Designing a minibinder against ribosomal RNA large subunit methyltransferase H

The target is bacterial ribosomal RNA large subunit methyltransferase H.

Target sequence: MKITFVAVGSVKKSSIAEASADYLKRIKRYAPVDIVEVKDEGASLKMPREDVLRKEGQRILSALGQGGYTVVLADTGSSMTSAAFSKFIEGLMNQGRKNVSFVVGGAYGLHKDVYGTADLVLSLSAMTLPHDLARLFLYEQVYRAFTIMRGEPYSH

Starting binder sequence: SKLLKKAKKAKGGGEEEEEVEEEIEELISDIATLFSLRSMIEKEGAENETLVTVYRILKPLTIKKIQ

Predicted structure:
């Protein structure tokens, strides 16, 4: 099963970006990984929030295509333990799913049409996370899920 | 040439200064991230393995930039 990370914008040069690259490298040892970064409109004062969400949403929907399992990340989503998340990913693989996509929104979050495609809306934290940190949390959790699934020690 | 070098040297915002300023802003942002993560850990407790793990990974990467 391929794992696709669809995110709005790129990660700025930072300690977060460095850690994220390392976790992505670790995940790639377990499964094929695609990263799709769609153009962000930014938190521009020149464009209304709804227009930003709509444009970013259209790009996300185009990147997702048809027929994959879609997980949308949002503060309002369901939470899972790391063990439950590992069983969730393993369950998708056992069902013969070819791809699972994880969607991380931009500065204003995600358009309602993106939520409309979600097979699961997942929360990584009770607190709102900045975009780059939300991506890092996601990558850490996916890596952790594979270590649990395979009975391997977590590598720090 | 000599005048051009003096003009570049006299410019307070030369290319080297802009690169240093960008590195300082990056470092300030990384430090702010660490404080935010520490605050989250204090509120939710150390039981959130992801918060603690991410903090522990980011801290040495950020400190390395301070040298």
């Amino acid at each position: 099963m391929k794992i696709t990370f669809v995110a709005v914008g790129s990660v700025k040069k930072s300690s977060i970006a460095e850690a994220s690259a390392d976790y992505l490298k670790r995940i790639k040892r377990y499964a094929p990984v695609d990263i799709v970064e769609v153009k962000d409109e930014g938190a521009s004062l020149k464009m209304p929030r709804e227009d930003v969400l709509r444009k970013e949403g259209q790009r996300i929907l185009s990147a997702l295509g048809q027929g994959g399992y879609t997980v949308v990340l949002a503060d309002t989503g369901s939470s899972m333990t790391s063990a439950a998340f590992s069983k969730f990913i393993e369950g998708l693989m056992n069902q013969g799913r070819k791809n699972v996509s994880f969607v991380v929104g931009g500065a204003y979050g995600l358009h309602k049409d993106v939520y409309g495609t979600a097979d699961l809306v997942l929360s990584l934290s009770a607190m709102t996370l900045p975009h780059d940190l939300a991506r890092l949390f996601l990558y850490e959790q996916v890596y952790r899920a594979f270590t649990i699934m395979r009975g391997e020690p977590y590598s720090h | 040439s000599k005048l051009l070098k003096k003009a570049k040297k006299a410019k307070g915002g030369g290319e080297e200064e802009e690169e240093v300023e960008e590195e300082i802003e990056e470092l300030i942002s990384d430090i702010a991230t660490l404080f935010s993560l520490r605050s989250m850990i204090e509120k939710e407790g150390a039981e959130n393995e992801t918060l603690v793990t991410v903090y522990r990974i980011l801290k040495p990467l950020t400190i390395k930039k301070i040298q």

All structures and binding outcomes here are computational predictions, and none has been measured.

Round 1 makes E49→I + V54→S + L58→G in the binder's third helix. E49 forms a salt bridge with target R144, V54 rests on target L136 and F137, and L58 lies against target S15, I16 and L136. The variant is predicted to bind far worse than the starting design, which remains the parent sequence. The model cannot place it reliably on the target. Losing a charge pair and two nonpolar side chains at once is a plausible cause, and glycine also tends to weaken a helix.

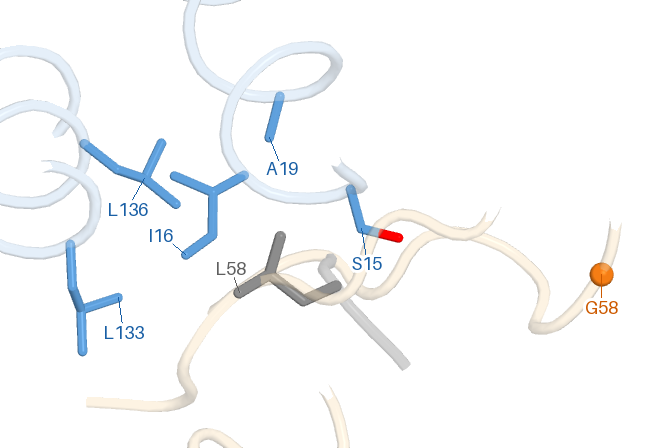
L58→G laid onto the parent's pose near target S15, I16 and L136, with the old side chain gray, the new one orange and target residues blue. In every panel, a dashed line is a polar contact in that particular model; the discussion ignores those that don't recur across predictions.

Round 2 tries D30→N + V54→I + I57→V. Binder D30, in the second helix, touches target S14 and hydrogen-bonds to both the side chain and backbone of S15. V54 covers target L136 and F137, and I57 meets target Y23. The combination is predicted to be neutral, so the parent sequence stays. N30 keeps a hydrogen bond to S15, I54 also reaches target E140, and V57 only grazes target A19 and Y23. Binder K65 gains a salt bridge with target E18. These conservative substitutions may each be tolerated, or their effects may cancel.

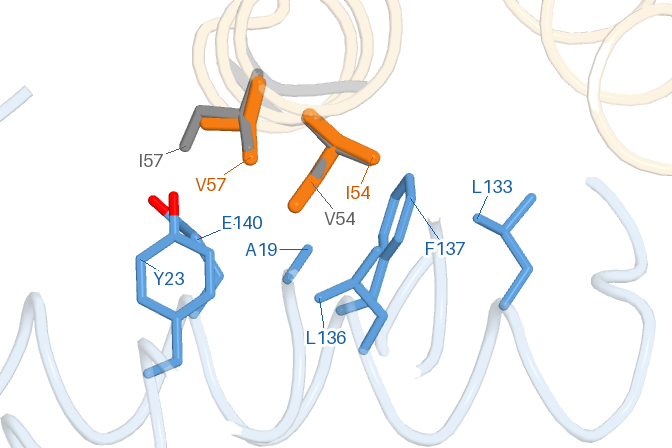
V54→I and I57→V beside target A19, Y23, L136, F137 and E140.

In round 3, E26→M + D30→A + M40→Y alters the second helix. E26 lies against target K13 and S14, D30 bonds to target S15, and M40 touches target M127 and L129. This is a much poorer predicted binder, with no trustworthy pose, and it is dropped. Alanine cannot make the side-chain hydrogen bonds of D30, though either companion substitution could also contribute.

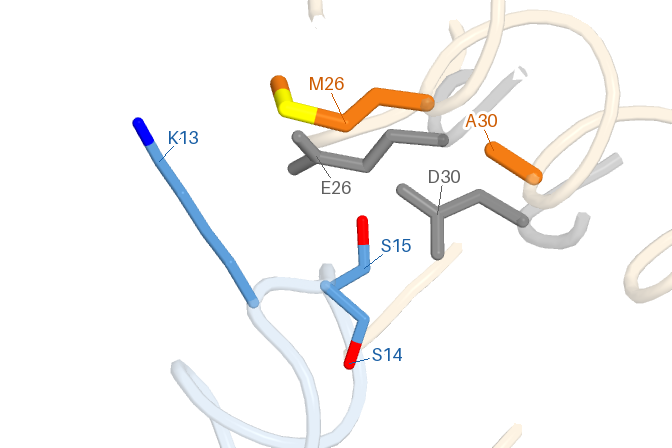
D30→A and E26→M laid onto the parent's pose near target K13, S14 and S15.

Round 4 makes A46→T in the binder loop between the second and third helices, where alanine has no lasting contact with the target. The substitution is predicted to be beneficial and enters the parent sequence. T46 stays clear of the target too, so the contacts do not explain the gain.

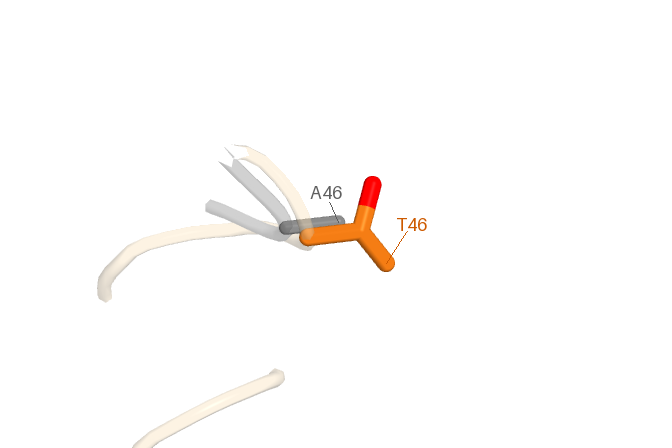
A46→T, with no target residue close enough to be drawn.

Round 5 pairs E26→W + K43→L. In the current parent, E26 touches target K13, and K43 brushes target M127. The calculation disfavors the pair, and it is not kept. W26 lies against target K12 and K13, while L43 has no consistent contact. Removing an acidic side chain beside two lysines may cost more than the large ring returns, but the substitutions are not separated.

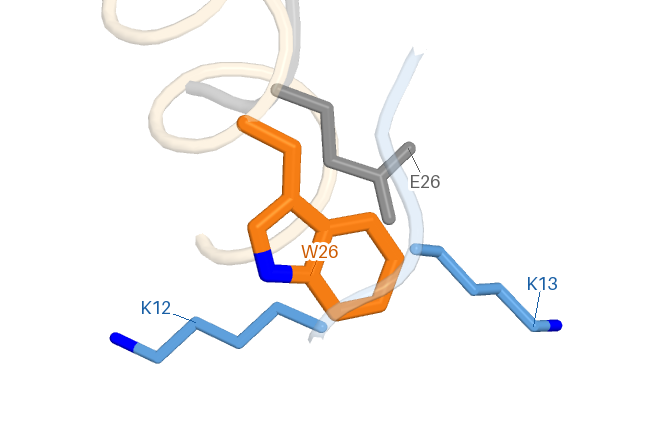
E26→W beside target K12 and K13.

Round 6 tests D30→Q alone, at the aspartate that hydrogen-bonds to target S15. The variant is far less likely to bind, by the model, and is discarded. Q30 still makes the S15 hydrogen bonds, but other contacts shift. Binder E26, T33 and E44 lose target K13, I16 and M127 respectively, while T33 picks up L133 and binder L61 picks up S15. Since asparagine appeared tolerable in round 2, length is a likelier problem than lost charge: the extra methylene may displace the helix.

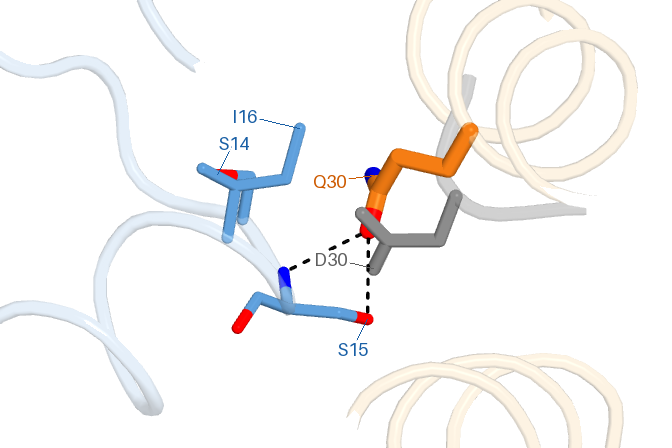
D30→Q beside target S14, S15 and I16.

Round 7 makes L51→H in the third helix, where leucine rests on target F137. The substitution is predicted to be strongly deleterious, and the parent is retained. H51 still touches F137, but binder L37 loses target L133 and binder T50 loses its hydrogen bond to target E140. A flat, polar ring probably fits this nonpolar patch poorly and unsettles its neighbors.

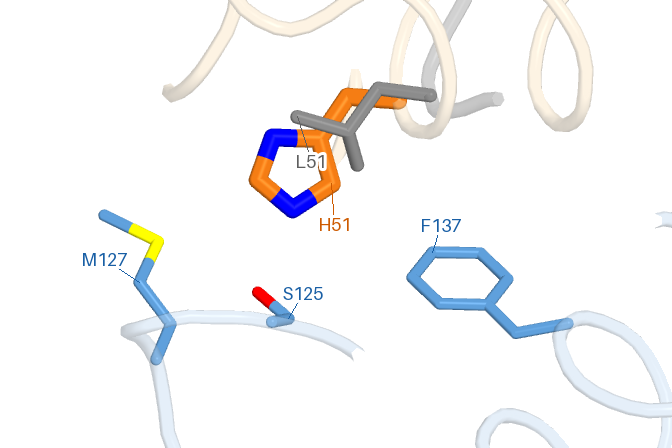
L51→H near target S125, M127 and F137.

Round 8 combines E26→R + D30→Q + E44→Q, whose original residues contact target K13, S14 and S15, and M127 respectively. The variant is predicted to bind much worse and is set aside. R26 and Q44 are left with only marginal contacts. Q30 keeps its hydrogen bonds and the K65 salt bridge reappears, but binder T33 loses target I16 and binder L61 loses target E18. D30→Q alone was already enough for a large predicted loss, and arginine beside K13 may add repulsion.

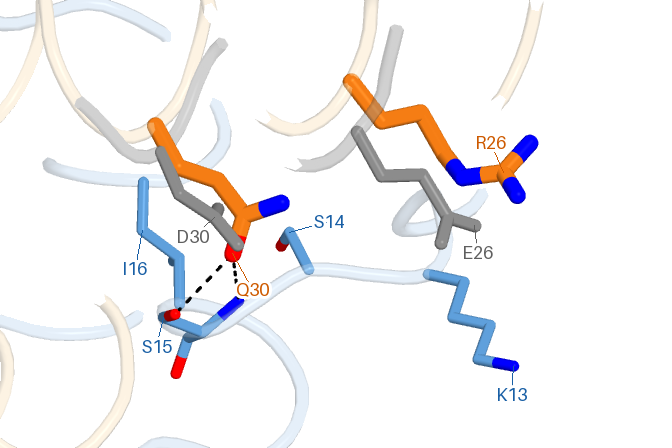
D30→Q and E26→R beside target K13, S14, S15 and I16.

Round 9 introduces E44→Y + T50→A + L58→Y. E44 touches target M127, T50 lies on target F137 and hydrogen-bonds to E140 and Q141, and L58 sits against target S15, I16 and L136. The calculation strongly disfavors this variant and finds no dependable pose, so the parent stands. Alanine removes the threonine hydroxyl, and tyrosine may be too bulky for the leucine's place.

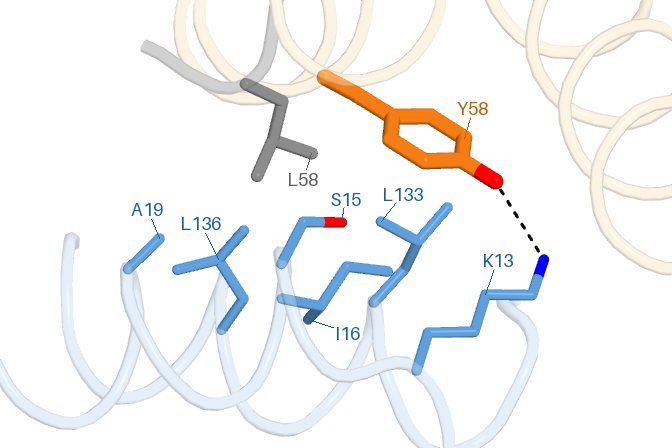
L58→Y among target S15, I16, A19, L133 and L136.

Round 10 makes E44→D + L51→I, at residues touching target M127 and F137 respectively. The result is a poorer predicted binder and is not carried forward. The shorter D44 hardly reaches M127. I51 keeps F137, but the bond from binder T50 to target E140 disappears, as it did with histidine. Position 51 may therefore need leucine's shape as well as its nonpolar character, although E44→D could share the blame.

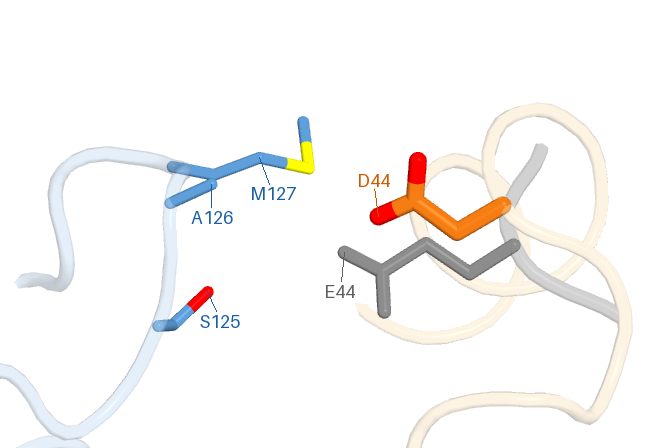
E44→D near target S125, A126 and M127.

Round 11 tries E26→K + K43→P + L51→M. The original residues touch target K13, skim target M127 and rest on target F137, in that order. Binding is predicted to be far worse, no reliable pose emerges, and the variant is dropped. Proline can disrupt the second helix, lysine puts a positive charge by K13, and methionine changes the shape presented to F137. Any of these could matter.

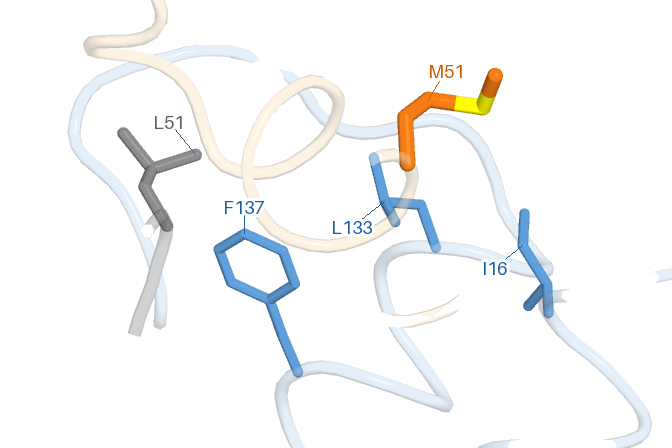
L51→M laid onto the parent's pose near target I16, L133 and F137.

In round 12 the substitutions are D30→P + L51→N + L58→F, replacing the binder's contacts with target S14 and S15, with F137, and with S15, I16 and L136. By the model, this variant is much less likely to bind, and the parent is unchanged. Its position on the target is uncertain. Likely liabilities are a proline within a helix, a polar amide against F137 and a bulky ring at position 58.

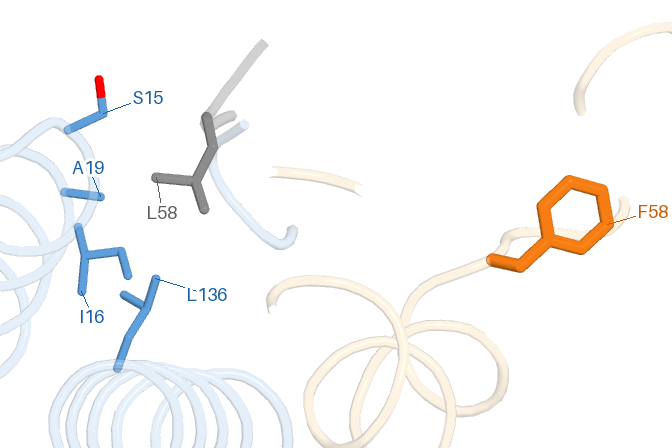
L58→F laid onto the parent's pose near target S15, I16, A19 and L136.

Round 13 makes K8→A in the first helix, where lysine has no persistent target contact. The substitution is predicted to be neutral and is not adopted. A8 makes no steady contact either, consistent with a position outside the interface.

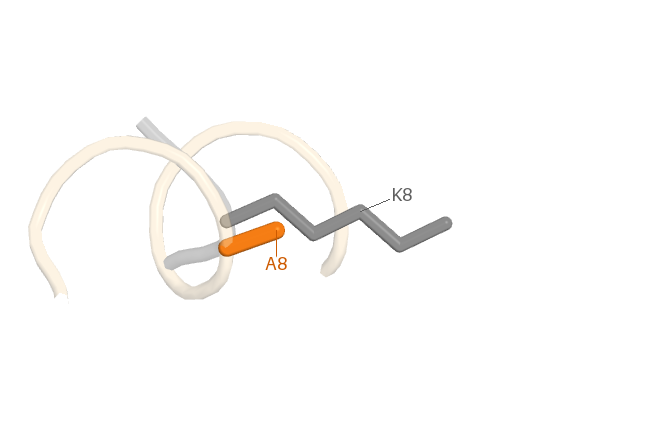
K8→A, with no target residue near enough to be drawn.

Round 14 pairs E26→Q + L58→M. E26 touches target K13, and L58 contacts target S15, I16 and L136. The pair is predicted to bind worse, so the parent is kept. Yet Q26 hydrogen-bonds to the K13 backbone and touches S14, M58 keeps leucine's partners, and binder K65 pairs with target E18. The contacts do not account for the loss, though the missing negative charge or methionine's flexibility might. Added contacts need not improve a prediction.

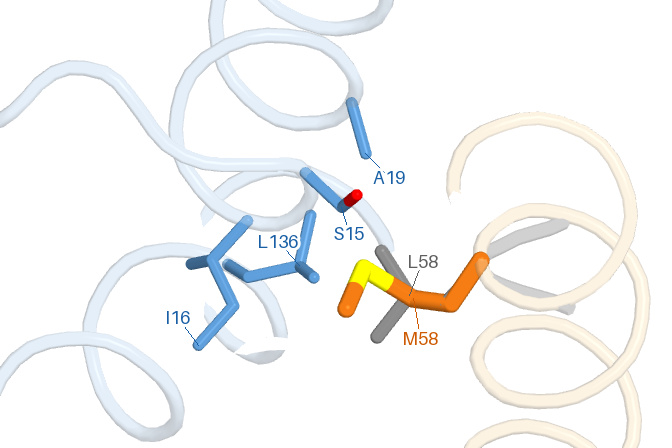
L58→M beside target S15, I16, A19 and L136.

Round 15 makes E23→D + I57→V. Binder E23, in the second helix, has no regular target contact, and I57 lies against target Y23. This variant is favored by the calculation and becomes the parent sequence. D23 lightly touches target K13, while V57 just reaches target A19 and Y23. An acid near that lysine may help, but the contacts are faint. V57 also appeared in the neutral round 2, and neither substitution is tested alone.

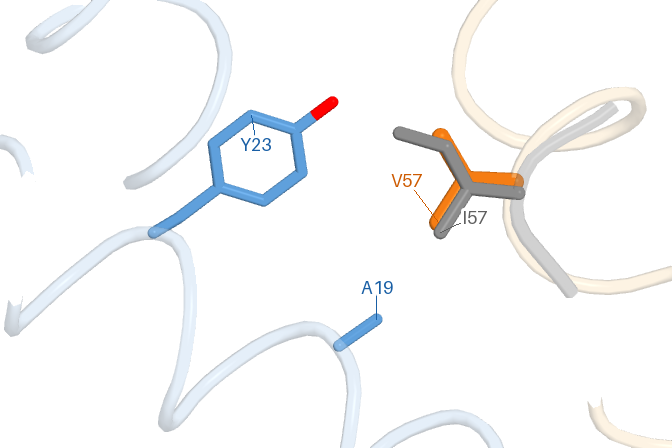
I57→V beside target A19 and Y23.

Round 16 introduces L4→A + S36→F + P60→R, one in each helix, at positions with no stable target contact. The variant is a better predicted binder, and all three substitutions join the parent sequence. F36 settles against target P130 and L133, R60 grazes target H156, and A4 stays away from the interface. Binder L61 gains contact with target S15, while binder T62 loses its hydrogen bond to it. The new ring plausibly extends the nonpolar interface, and removing proline may steady the third helix, but the credit belongs to the set.

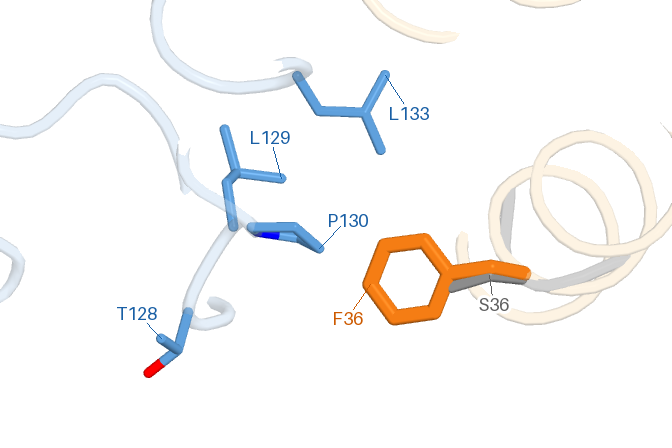
S36→F beside target T128, L129, P130 and L133.

Round 17 tests D30→Y, replacing the aspartate that touches target S14 and bonds to S15. It is predicted to be strongly deleterious and is rejected. Y30 still touches both serines and bonds to the S15 backbone, but the bond to the S15 side chain is gone, and binder E26 loses S14. As with glutamine, a longer side chain seems to fit poorly here.

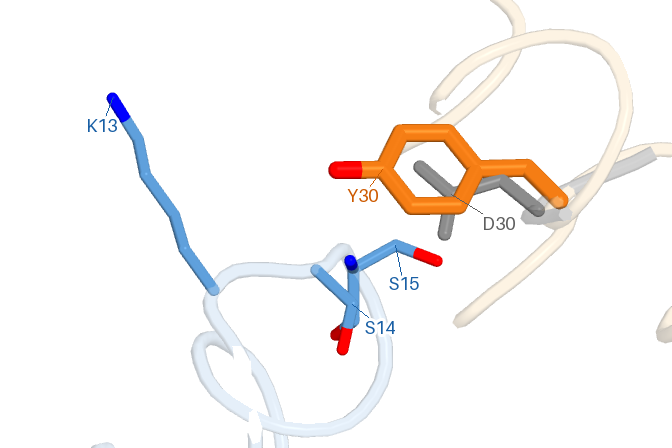
D30→Y beside target K13, S14 and S15.

The best design is the parent sequence from round 16, carrying L4→A + E23→D + S36→F + A46→T + I57→V + P60→R. It is predicted to bind far better than the starting design, with a confidently modelled interface.

Final binder sequence: SKLAKKAKKAKGGGEEEEEVEEDIEELISDIATLFFLRSMIEKEGTENETLVTVYRVLKRLTIKKIQ

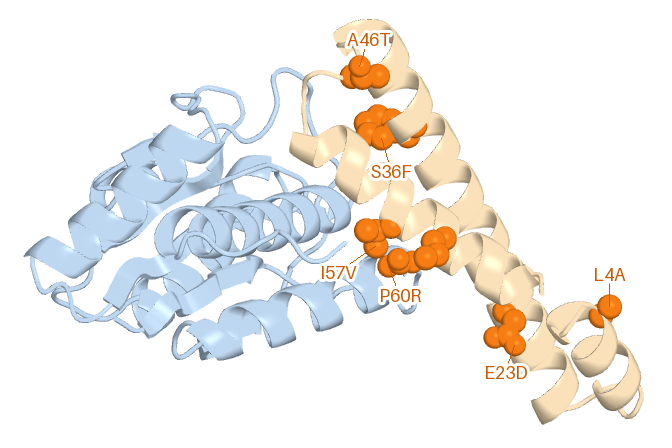
The whole final complex, with the target pale blue, the binder pale orange and the side chains that differ from the start as orange spheres.

The predictions favor a nonpolar center built from the binder's second and third helices. Binder L37, L51, V54 and L58 cover target I16, L133, L136 and F137, while M40 meets M127 and L129, and F36 adds a ring against P130 and L133. Leucine is preferred at position 51 and is the safest choice at 58, although replacements at 58 appear only in combinations.

Around that center, the calculations favor a short hydrogen-bonding residue at binder position 30 for target S15, with aspartate the best supported and asparagine apparently tolerated. The best design also keeps E26 beside target K13, T50 bonded to target E140 and Q141, and E49 and T53 engaging target R144. Every variant that replaces E26 is disfavored, though each carries other changes. The clearest things to avoid are long or bulky residues at 30 and histidine at 51. Combined substitutions also caution against glycine or aromatic rings at 58 and new prolines in the second helix. All the predicted gains leave the central contacts in place and come from changes at the edge of the interface or beyond it.